Interviewer: The target is the intracellular sulfur oxidation protein DsrF from Moorella: MVLIPSAPYGTAAMVEGYRYAIGMASLEVDTTVVLLDDGVWAVYPGQNPKALQMKSLGEAFASIEDMGVKLLVSRESLEERGIPEDKILAGRVVDRAGLGEALAGAEGIIQF

The starting antibody Fv, numbered sequentially along each chain, is: VH: QITLKESGPTLVKPTQTLTLTCTVSGFSLRRYSVHWIRQPPGKALEWLGVIYFNGKAKYNAAFMSRLTITKDNSKNQVVLTMNNMDPVDTATYYCARGEPFDFRLAYWGQGTLVTVSS VL: DIQMTQSPSSLSASVGDRVTITCKASQDVFYLLAWYQQKPGKAPKLLIYDASTRETGVPDRFSGSGYGTDFTFTISSLQPEDIATYFCQQALFLPVTFGQGTKLEIK

Folding the sequences together gives this model.
């Protein structure tokens, strides 16, 4: 499991997590990416110039789903930031219980 | 040694369907994606699409209505099919191996020139 | 789609000169930027990836730098064999997009 709590801009942490997930998927490892905290901004386009860049990142994360990577987005993190669930560009929204189940099933966890 | 080689017709008439085969060696199609790129004479490279290691294909929206990419993992072959060819589709067509961590293209076939003319 | 704009479109320089080519992405691509050399009748050859990392076997005179949207490719001392067209490519988003190319000639 790849946890991405980091904001999309300011550091390359999100891109490093994205690349790690592709690498693991290419090795046939069952790979799940979780966007939480500020990481949820990656899949929301918003209404400002920053959001236009976030839309481009949302398309990148949609690409990893095409490669067989599961993408989960924290409901609580969306709610805390005022992001409507029906406006995200990619991923499946999960609550704390669903995230707990995913974590319990994971054989390995790495955070970026 | 990693190699890719494009094969197929070099002359196609307008409206015909182009079929190109990329034969790969030195790597597994179960592990690596393969991209198709073309270059019209004297012009920039244009990305056509990719078939991922898991068999899913993605296409450039400009071509997706007439473009199909398939593969046979056991034969080490990736096939490009492009319908309704037009003289503007005259180009050198390349296949290239995708890398596992991004879309950089380190290994290319030699390319095949396809001319679309009456 | 992410537009990749190179400058200049062509240039002439003498053997030994420092050559600089720039590439601008229409959106942030972080460091996921590659540079290719293409000689007439040949497939592109990857020279630089991750903005600044030389591919194996690429001479030290080739270098790259940049982050985000603005990238630079440099040949520190031009050699006769460096006559080619050079392309940038963003490696993060689909569709994959390339710069229009910079044709390099030697005087």

Designer: All structures and outcomes here are computed predictions, not measurements.

Interviewer: Is predicted binding preserved, improved or reduced following heavy-chain Tyr52Glu/Phe101Leu with light-chain Phe30Asp?

Designer: Greatly reduced, so the starting design remains the reference. Originally, Tyr52 rests against target Asp66 and Met67, Phe101 against target Arg19 and Gly23, and Phe30 against target Tyr9, Val15 and Leu57. The mutant cannot be placed reliably, but acids probably fit poorly beside an aspartate and a hydrophobic patch.

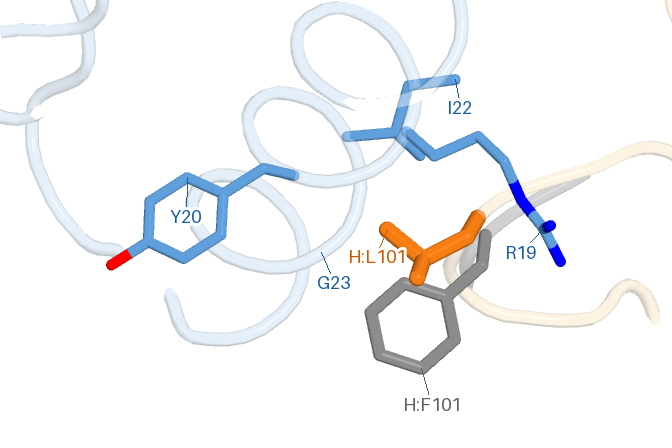
Heavy-chain Phe101Leu is overlaid on the reference pose near target Arg19 and Gly23, with the old side chain gray, the new one orange and target residues blue. These views use one predicted model apiece and draw its polar contacts as dashes; only those that persist from model to model count as bonds in the text.

Interviewer: Is modelled binding stronger or weaker with heavy-chain Arg31Trp/Tyr52Asp?

Designer: Weaker. Position 31 only grazes the target either way, while Asp52 gives up the tyrosine's packing against target Asp66 and Met67. Repulsion between the aspartates may contribute.

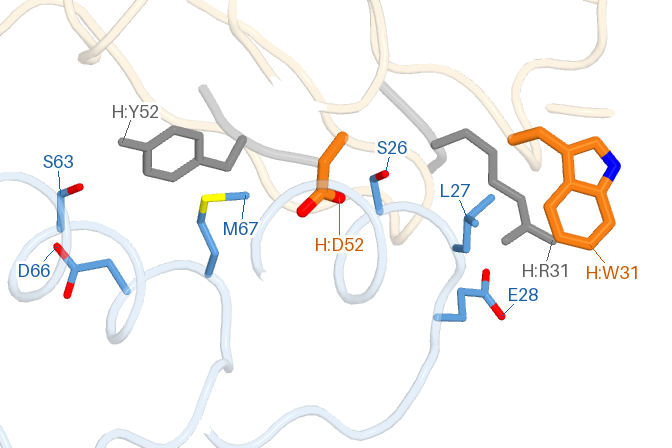
Heavy-chain Arg31Trp/Tyr52Asp is shown with target Ser26, Asp66 and Met67.

Interviewer: Is heavy-chain Arg31His with light-chain Phe30Tyr predicted to bind worse than the reference?

Designer: No, better, and it becomes the reference. His31 settles against target Glu28, which the arginine only brushed. Tyr30 keeps the ring's contacts with target Val15 and Leu57, and trades target Tyr9 packing for a hydrogen bond to the target's Pro8 backbone. Either mutation could supply the gain.

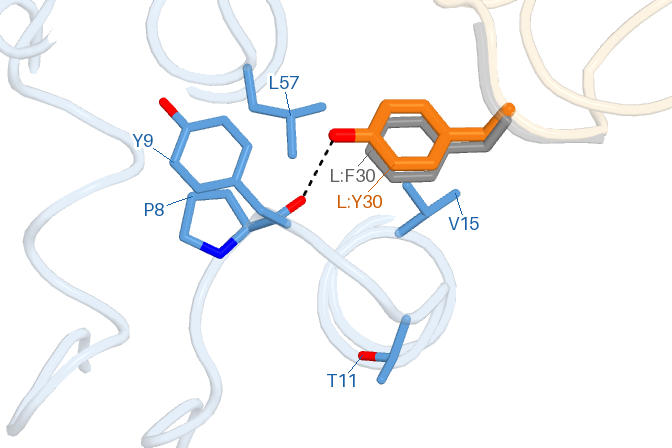
Light-chain Phe30Tyr is shown with target Pro8, Tyr9, Val15 and Leu57.

Interviewer: Does heavy-chain Pro100Met/Phe101Gly preserve, improve or reduce predicted binding?

Designer: It preserves it, and the reference stays. In CDR-H3, Met100 reaches target Ser26 and Leu27. Gly101 loses the ring's packing against target Arg19 and Gly23, but its backbone still hydrogen-bonds to that arginine. Gain and loss may cancel.

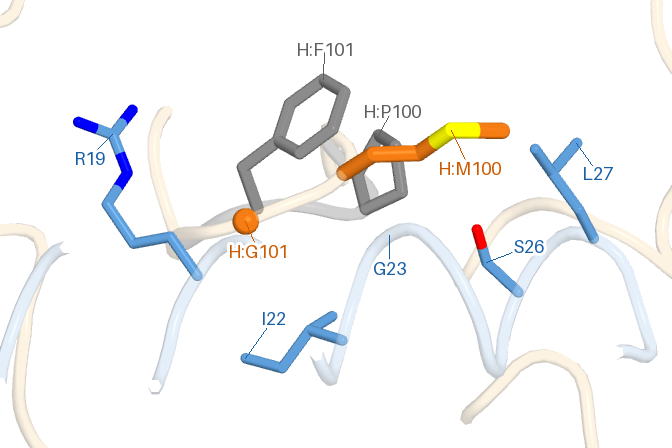
Heavy-chain Pro100Met/Phe101Gly is shown with target Arg19, Gly23, Ser26 and Leu27.

Interviewer: Which word fits the expected binding of heavy-chain Tyr52Leu, stronger or weaker?

Designer: Stronger, and it is carried forward. Leu52 keeps contact with target Met67 while leaving target Asp66. A compact hydrophobic side chain plausibly suits the methionine, though contacts also shift elsewhere: light-chain Gln27 and Asp28 gain hydrogen bonds to target Ser56.

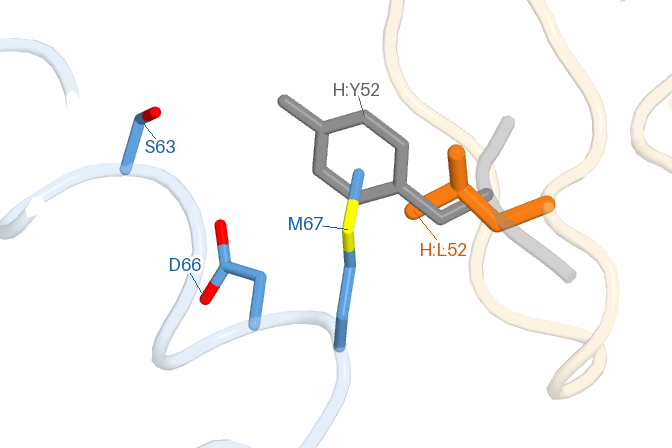
Heavy-chain Tyr52Leu is shown with target Ser63, Asp66 and Met67.

Interviewer: Is heavy-chain Asn54Phe/Phe103Tyr a worse predicted binder than this reference?

Designer: Yes, far worse. Phe54 lies against target Met67 and Gly68 but cannot make the asparagine's hydrogen bond to the target's Asp66 backbone. Position 103 touches target Met67 with either ring. I suspect the lost bond, although the added hydroxyl could also be costly.

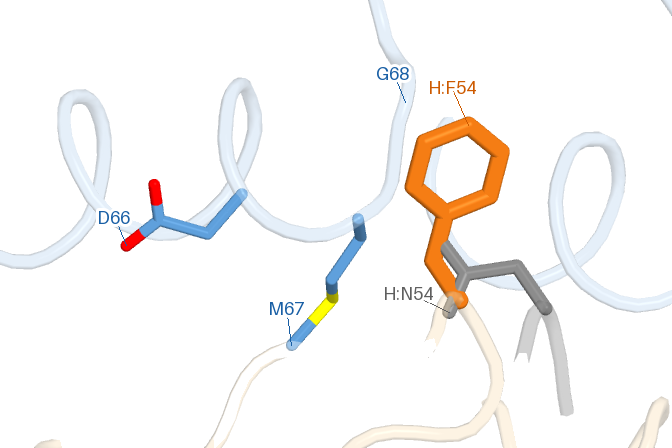
Heavy-chain Asn54Phe is shown with target Asp66, Met67 and Gly68.

Interviewer: What happens to computed binding following heavy-chain Phe53Leu/Phe101His with light-chain Phe93Leu?

Designer: It is preserved, leaving the reference unchanged. Leu53 keeps target Ser26 but loses Ala25 and Met67, while Leu93 keeps target Glu59 and Ala60 but loses Ser56. His101 retains the old contacts and adds a hydrogen bond to the target's Arg19 backbone, perhaps compensating.

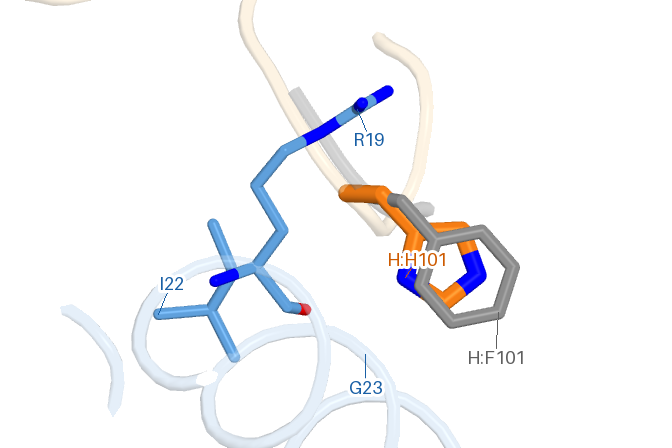
Heavy-chain Phe101His is shown with target Arg19, Ile22 and Gly23.

Interviewer: Is predicted binding stronger or weaker for heavy-chain Phe101Gly with light-chain Asp50Tyr/Leu94Pro?

Designer: Stronger, so all three join the reference. Target Arg19 loses its salt bridges to light-chain Asp50 and heavy-chain Asp102, but Tyr50 now lies against it and hydrogen-bonds to it. The like charge of heavy-chain Arg104 is also no longer close. Gly101 and Pro94 hardly touch the target. The arginine may prefer its new surroundings, but no single mutation can be credited.

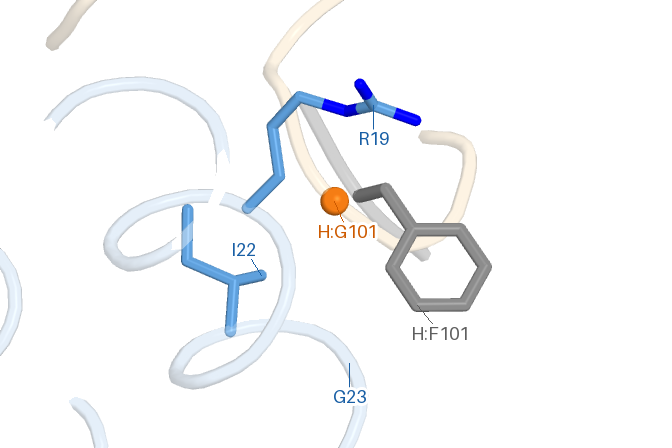
Heavy-chain Phe101Gly is shown with target Arg19, Ile22 and Gly23.

Interviewer: Is light-chain Leu32Val expected to bind worse than that?

Designer: Yes, worse. Leu32, in CDR-L1, spans Val15, Tyr18 and Arg19 on a target helix. Valine, one carbon shorter, merely skims target Val15, so reach seems to matter here.

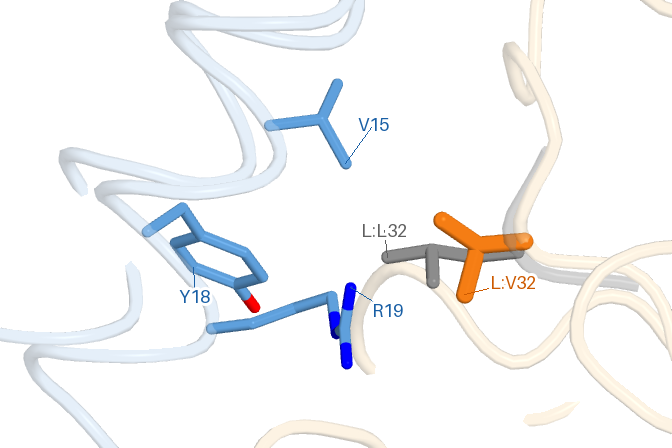
Light-chain Leu32Val is shown with target Val15, Tyr18 and Arg19.

Interviewer: Is modelled binding preserved, improved or reduced by heavy-chain Asn54His?

Designer: Reduced. In the current reference, Asn54 hydrogen-bonds to the backbone of both target Asp66 and Met67. Histidine touches both but keeps only the first bond. The small amide probably matches this backbone better than a ring does.

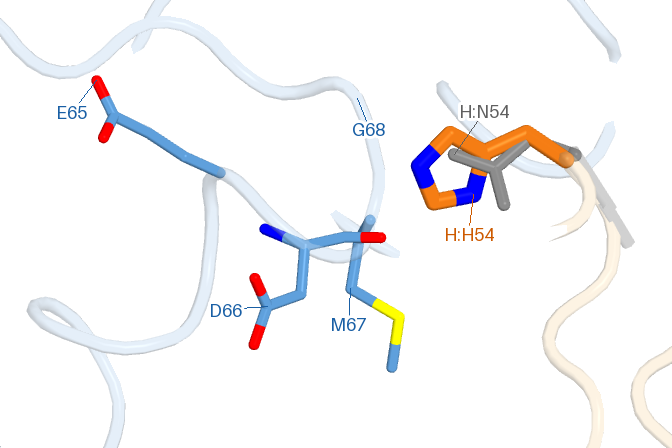
Heavy-chain Asn54His is shown with target Asp66 and Met67.

Interviewer: Stronger or weaker, in the predictions, for heavy-chain Gly101Leu/Asp102Leu with light-chain Asp28Asn?

Designer: Much weaker. Leu101 gains packing against target Arg19, Leu102 finds no lasting partner, and Asn28 keeps its backbone bond to target Ser56. These contacts do not explain the drop. The effect may be indirect, since heavy-chain Leu52 loses its hold on target Asp66 and Met67.

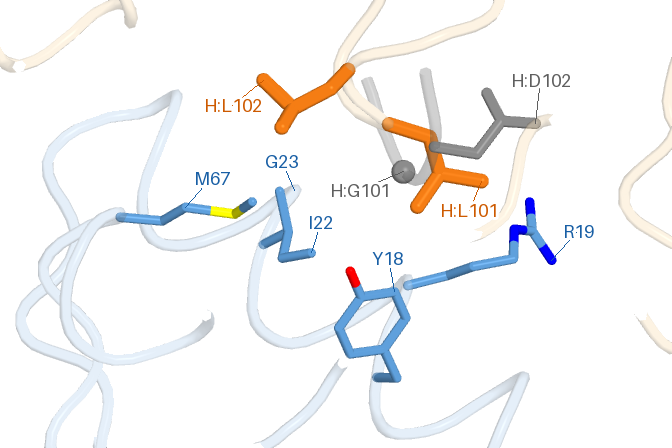
Heavy-chain Gly101Leu/Asp102Leu is shown with target Arg19, Ile22 and Met67.

Interviewer: Is heavy-chain Phe53Ile with light-chain Tyr31Ile/Leu92Phe predicted to bind worse than the reference?

Designer: Yes, by a wide margin. Tyr31 covers target Val15 and Arg19 and hydrogen-bonds to target Glu16 and Arg19, all of which isoleucine forfeits. Ile53 retains only target Ser26, while Phe92 adds target Leu57. Either isoleucine could account for much of the loss.

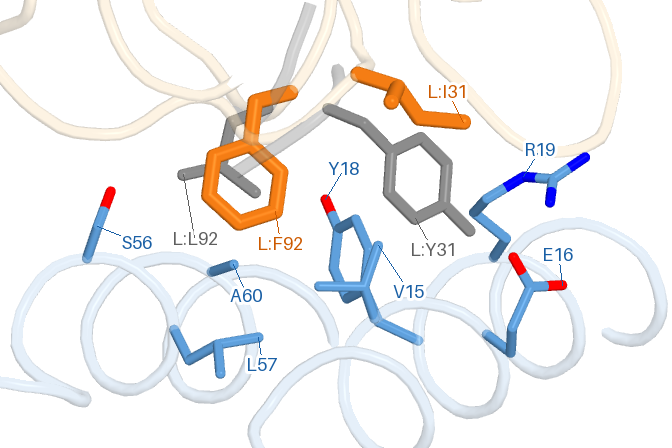
Light-chain Tyr31Ile/Leu92Phe is shown with target Glu16, Tyr18, Arg19 and Leu57.

Interviewer: Does heavy-chain Arg30Lys/Lys56Tyr/Asp102Leu preserve, improve or reduce expected binding?

Designer: It reduces it. Lys30 maintains the salt bridge to target Glu28, and Leu102 meets target Arg19. Tyr56 still touches target Asp66 but cannot pair with its charge. That may be the cost, along with light-chain Leu32 losing target Tyr18 and Arg19.

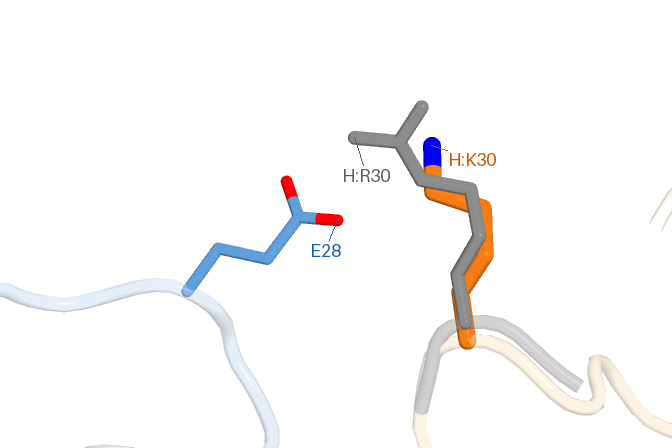
Heavy-chain Arg30Lys is shown with target Glu28.

Interviewer: Is computed binding stronger or weaker with heavy-chain Phe53Ile alone?

Designer: Far weaker. Isoleucine keeps target Ser26 but loses Ala25 and Met67, and neighboring heavy-chain Asn54 also lets go of that methionine. Leucine at 53 shed the same packing in an earlier triple mutant that held level, so ring loss may not be the whole explanation. Isoleucine's branching near the backbone, or the different accompanying residues, could matter.

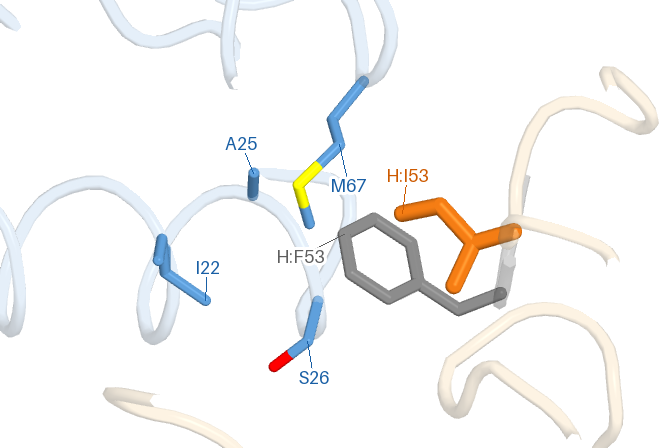
Heavy-chain Phe53Ile is shown with target Ala25, Ser26 and Met67.

Interviewer: Is heavy-chain Phe53Leu/Asn54Tyr/Lys58Ser a worse modelled binder than the reference?

Designer: Yes, much worse. Leu53 holds only target Ser26, Tyr54 exchanges its bonds to the target backbone for contact with target Glu28, and Ser58 loses the salt bridge to target Asp66. These CDR-H2 losses probably add up.

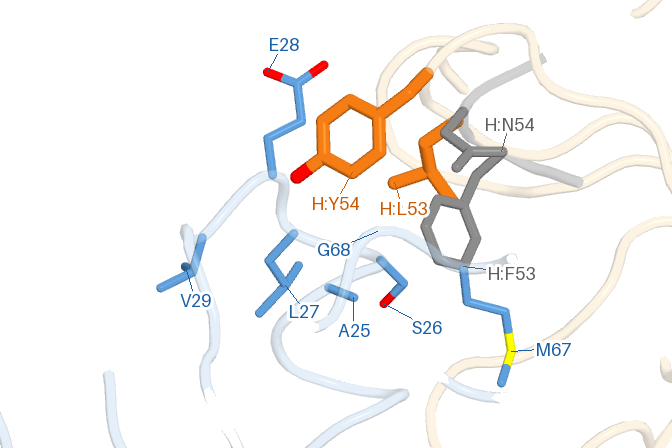
Heavy-chain Phe53Leu/Asn54Tyr is shown with target Ser26, Glu28 and Met67.

Interviewer: How does predicted binding fare following heavy-chain Phe103Leu with light-chain Tyr30Met?

Designer: It is reduced. Leu103 no longer reaches target Met67. Met30 still touches target Val15 and Leu57, but loses target Thr11 and Ser56 and the hydrogen bonds to the target backbone at Gln53 and Leu57. Both rings may be useful, though this mutant cannot separate them.

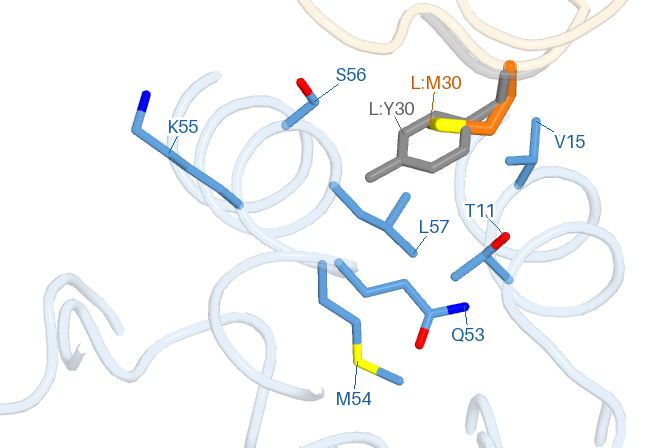
Light-chain Tyr30Met is shown with target Thr11, Val15, Gln53 and Leu57.

Interviewer: Is expected binding stronger or weaker with heavy-chain Phe53Asn/Lys56Asn?

Designer: Weaker. Asn53 hydrogen-bonds to the target backbone at Ala25 and Ser26, and Asn56 does so at target Asp66. These bonds apparently do not repay the lost aromatic packing and salt bridge, perhaps because polar groups must shed water to form them.

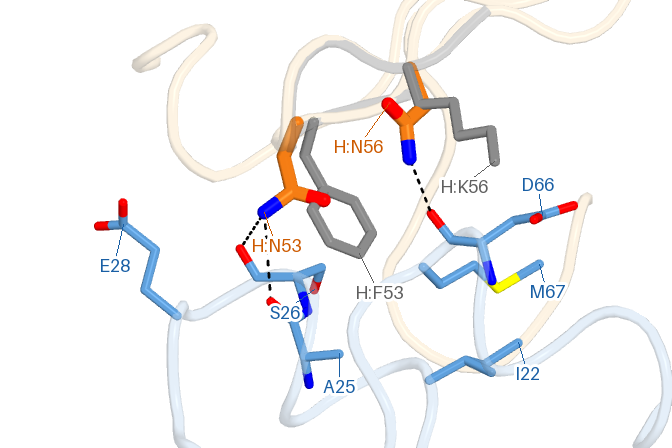
Heavy-chain Phe53Asn/Lys56Asn is shown with target Ala25, Ser26, Asp66 and Met67.

Interviewer: Which design comes out best overall?

Designer: The one carrying heavy-chain Arg31His/Tyr52Leu/Phe101Gly and light-chain Phe30Tyr/Asp50Tyr/Leu94Pro. It has a confidently modelled interface and is predicted to bind far better than the start: VH: QITLKESGPTLVKPTQTLTLTCTVSGFSLRHYSVHWIRQPPGKALEWLGVILFNGKAKYNAAFMSRLTITKDNSKNQVVLTMNNMDPVDTATYYCARGEPGDFRLAYWGQGTLVTVSS VL: DIQMTQSPSSLSASVGDRVTITCKASQDVYYLLAWYQQKPGKAPKLLIYYASTRETGVPDRFSGSGYGTDFTFTISSLQPEDIATYFCQQALFPPVTFGQGTKLEIK

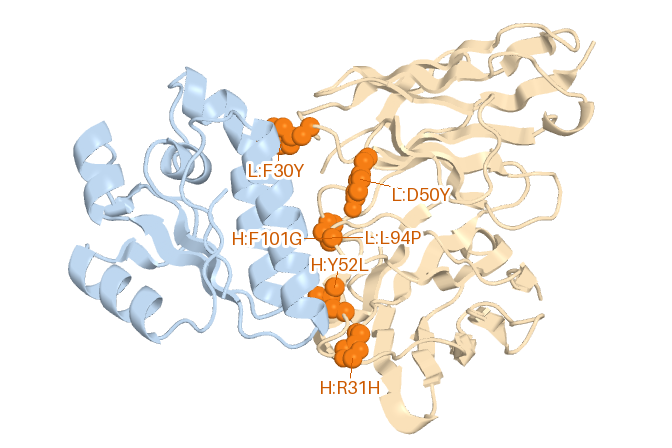
The final complex shows the target in pale blue and the binder in pale orange, with side chains that differ from the start as orange spheres.

Interviewer: What does this target want from a binder?

Designer: Around target Asp66 and Met67, the predictions favor a heavy chain with leucine at 52, phenylalanine at 53 and a small, backbone-bonding asparagine at 54, each supported by a single mutation. Combined mutants suggest keeping heavy-chain Lys56 and Lys58 beside the aspartate and Phe103 against the methionine. Heavy-chain Arg30 and His31 cover target Glu28.

Along the target helix bearing Val15 and Arg19, they favor leucine's reach at light-chain 32 and, less directly, tyrosines at light-chain 30, 31 and 50, which both pack and hydrogen-bond. They disfavor isoleucine at heavy-chain 53, rings at heavy-chain 54 and valine at light-chain 32. Acids at heavy-chain 52 and leucine at heavy-chain 102 also look worth avoiding, although they appear only alongside other mutations.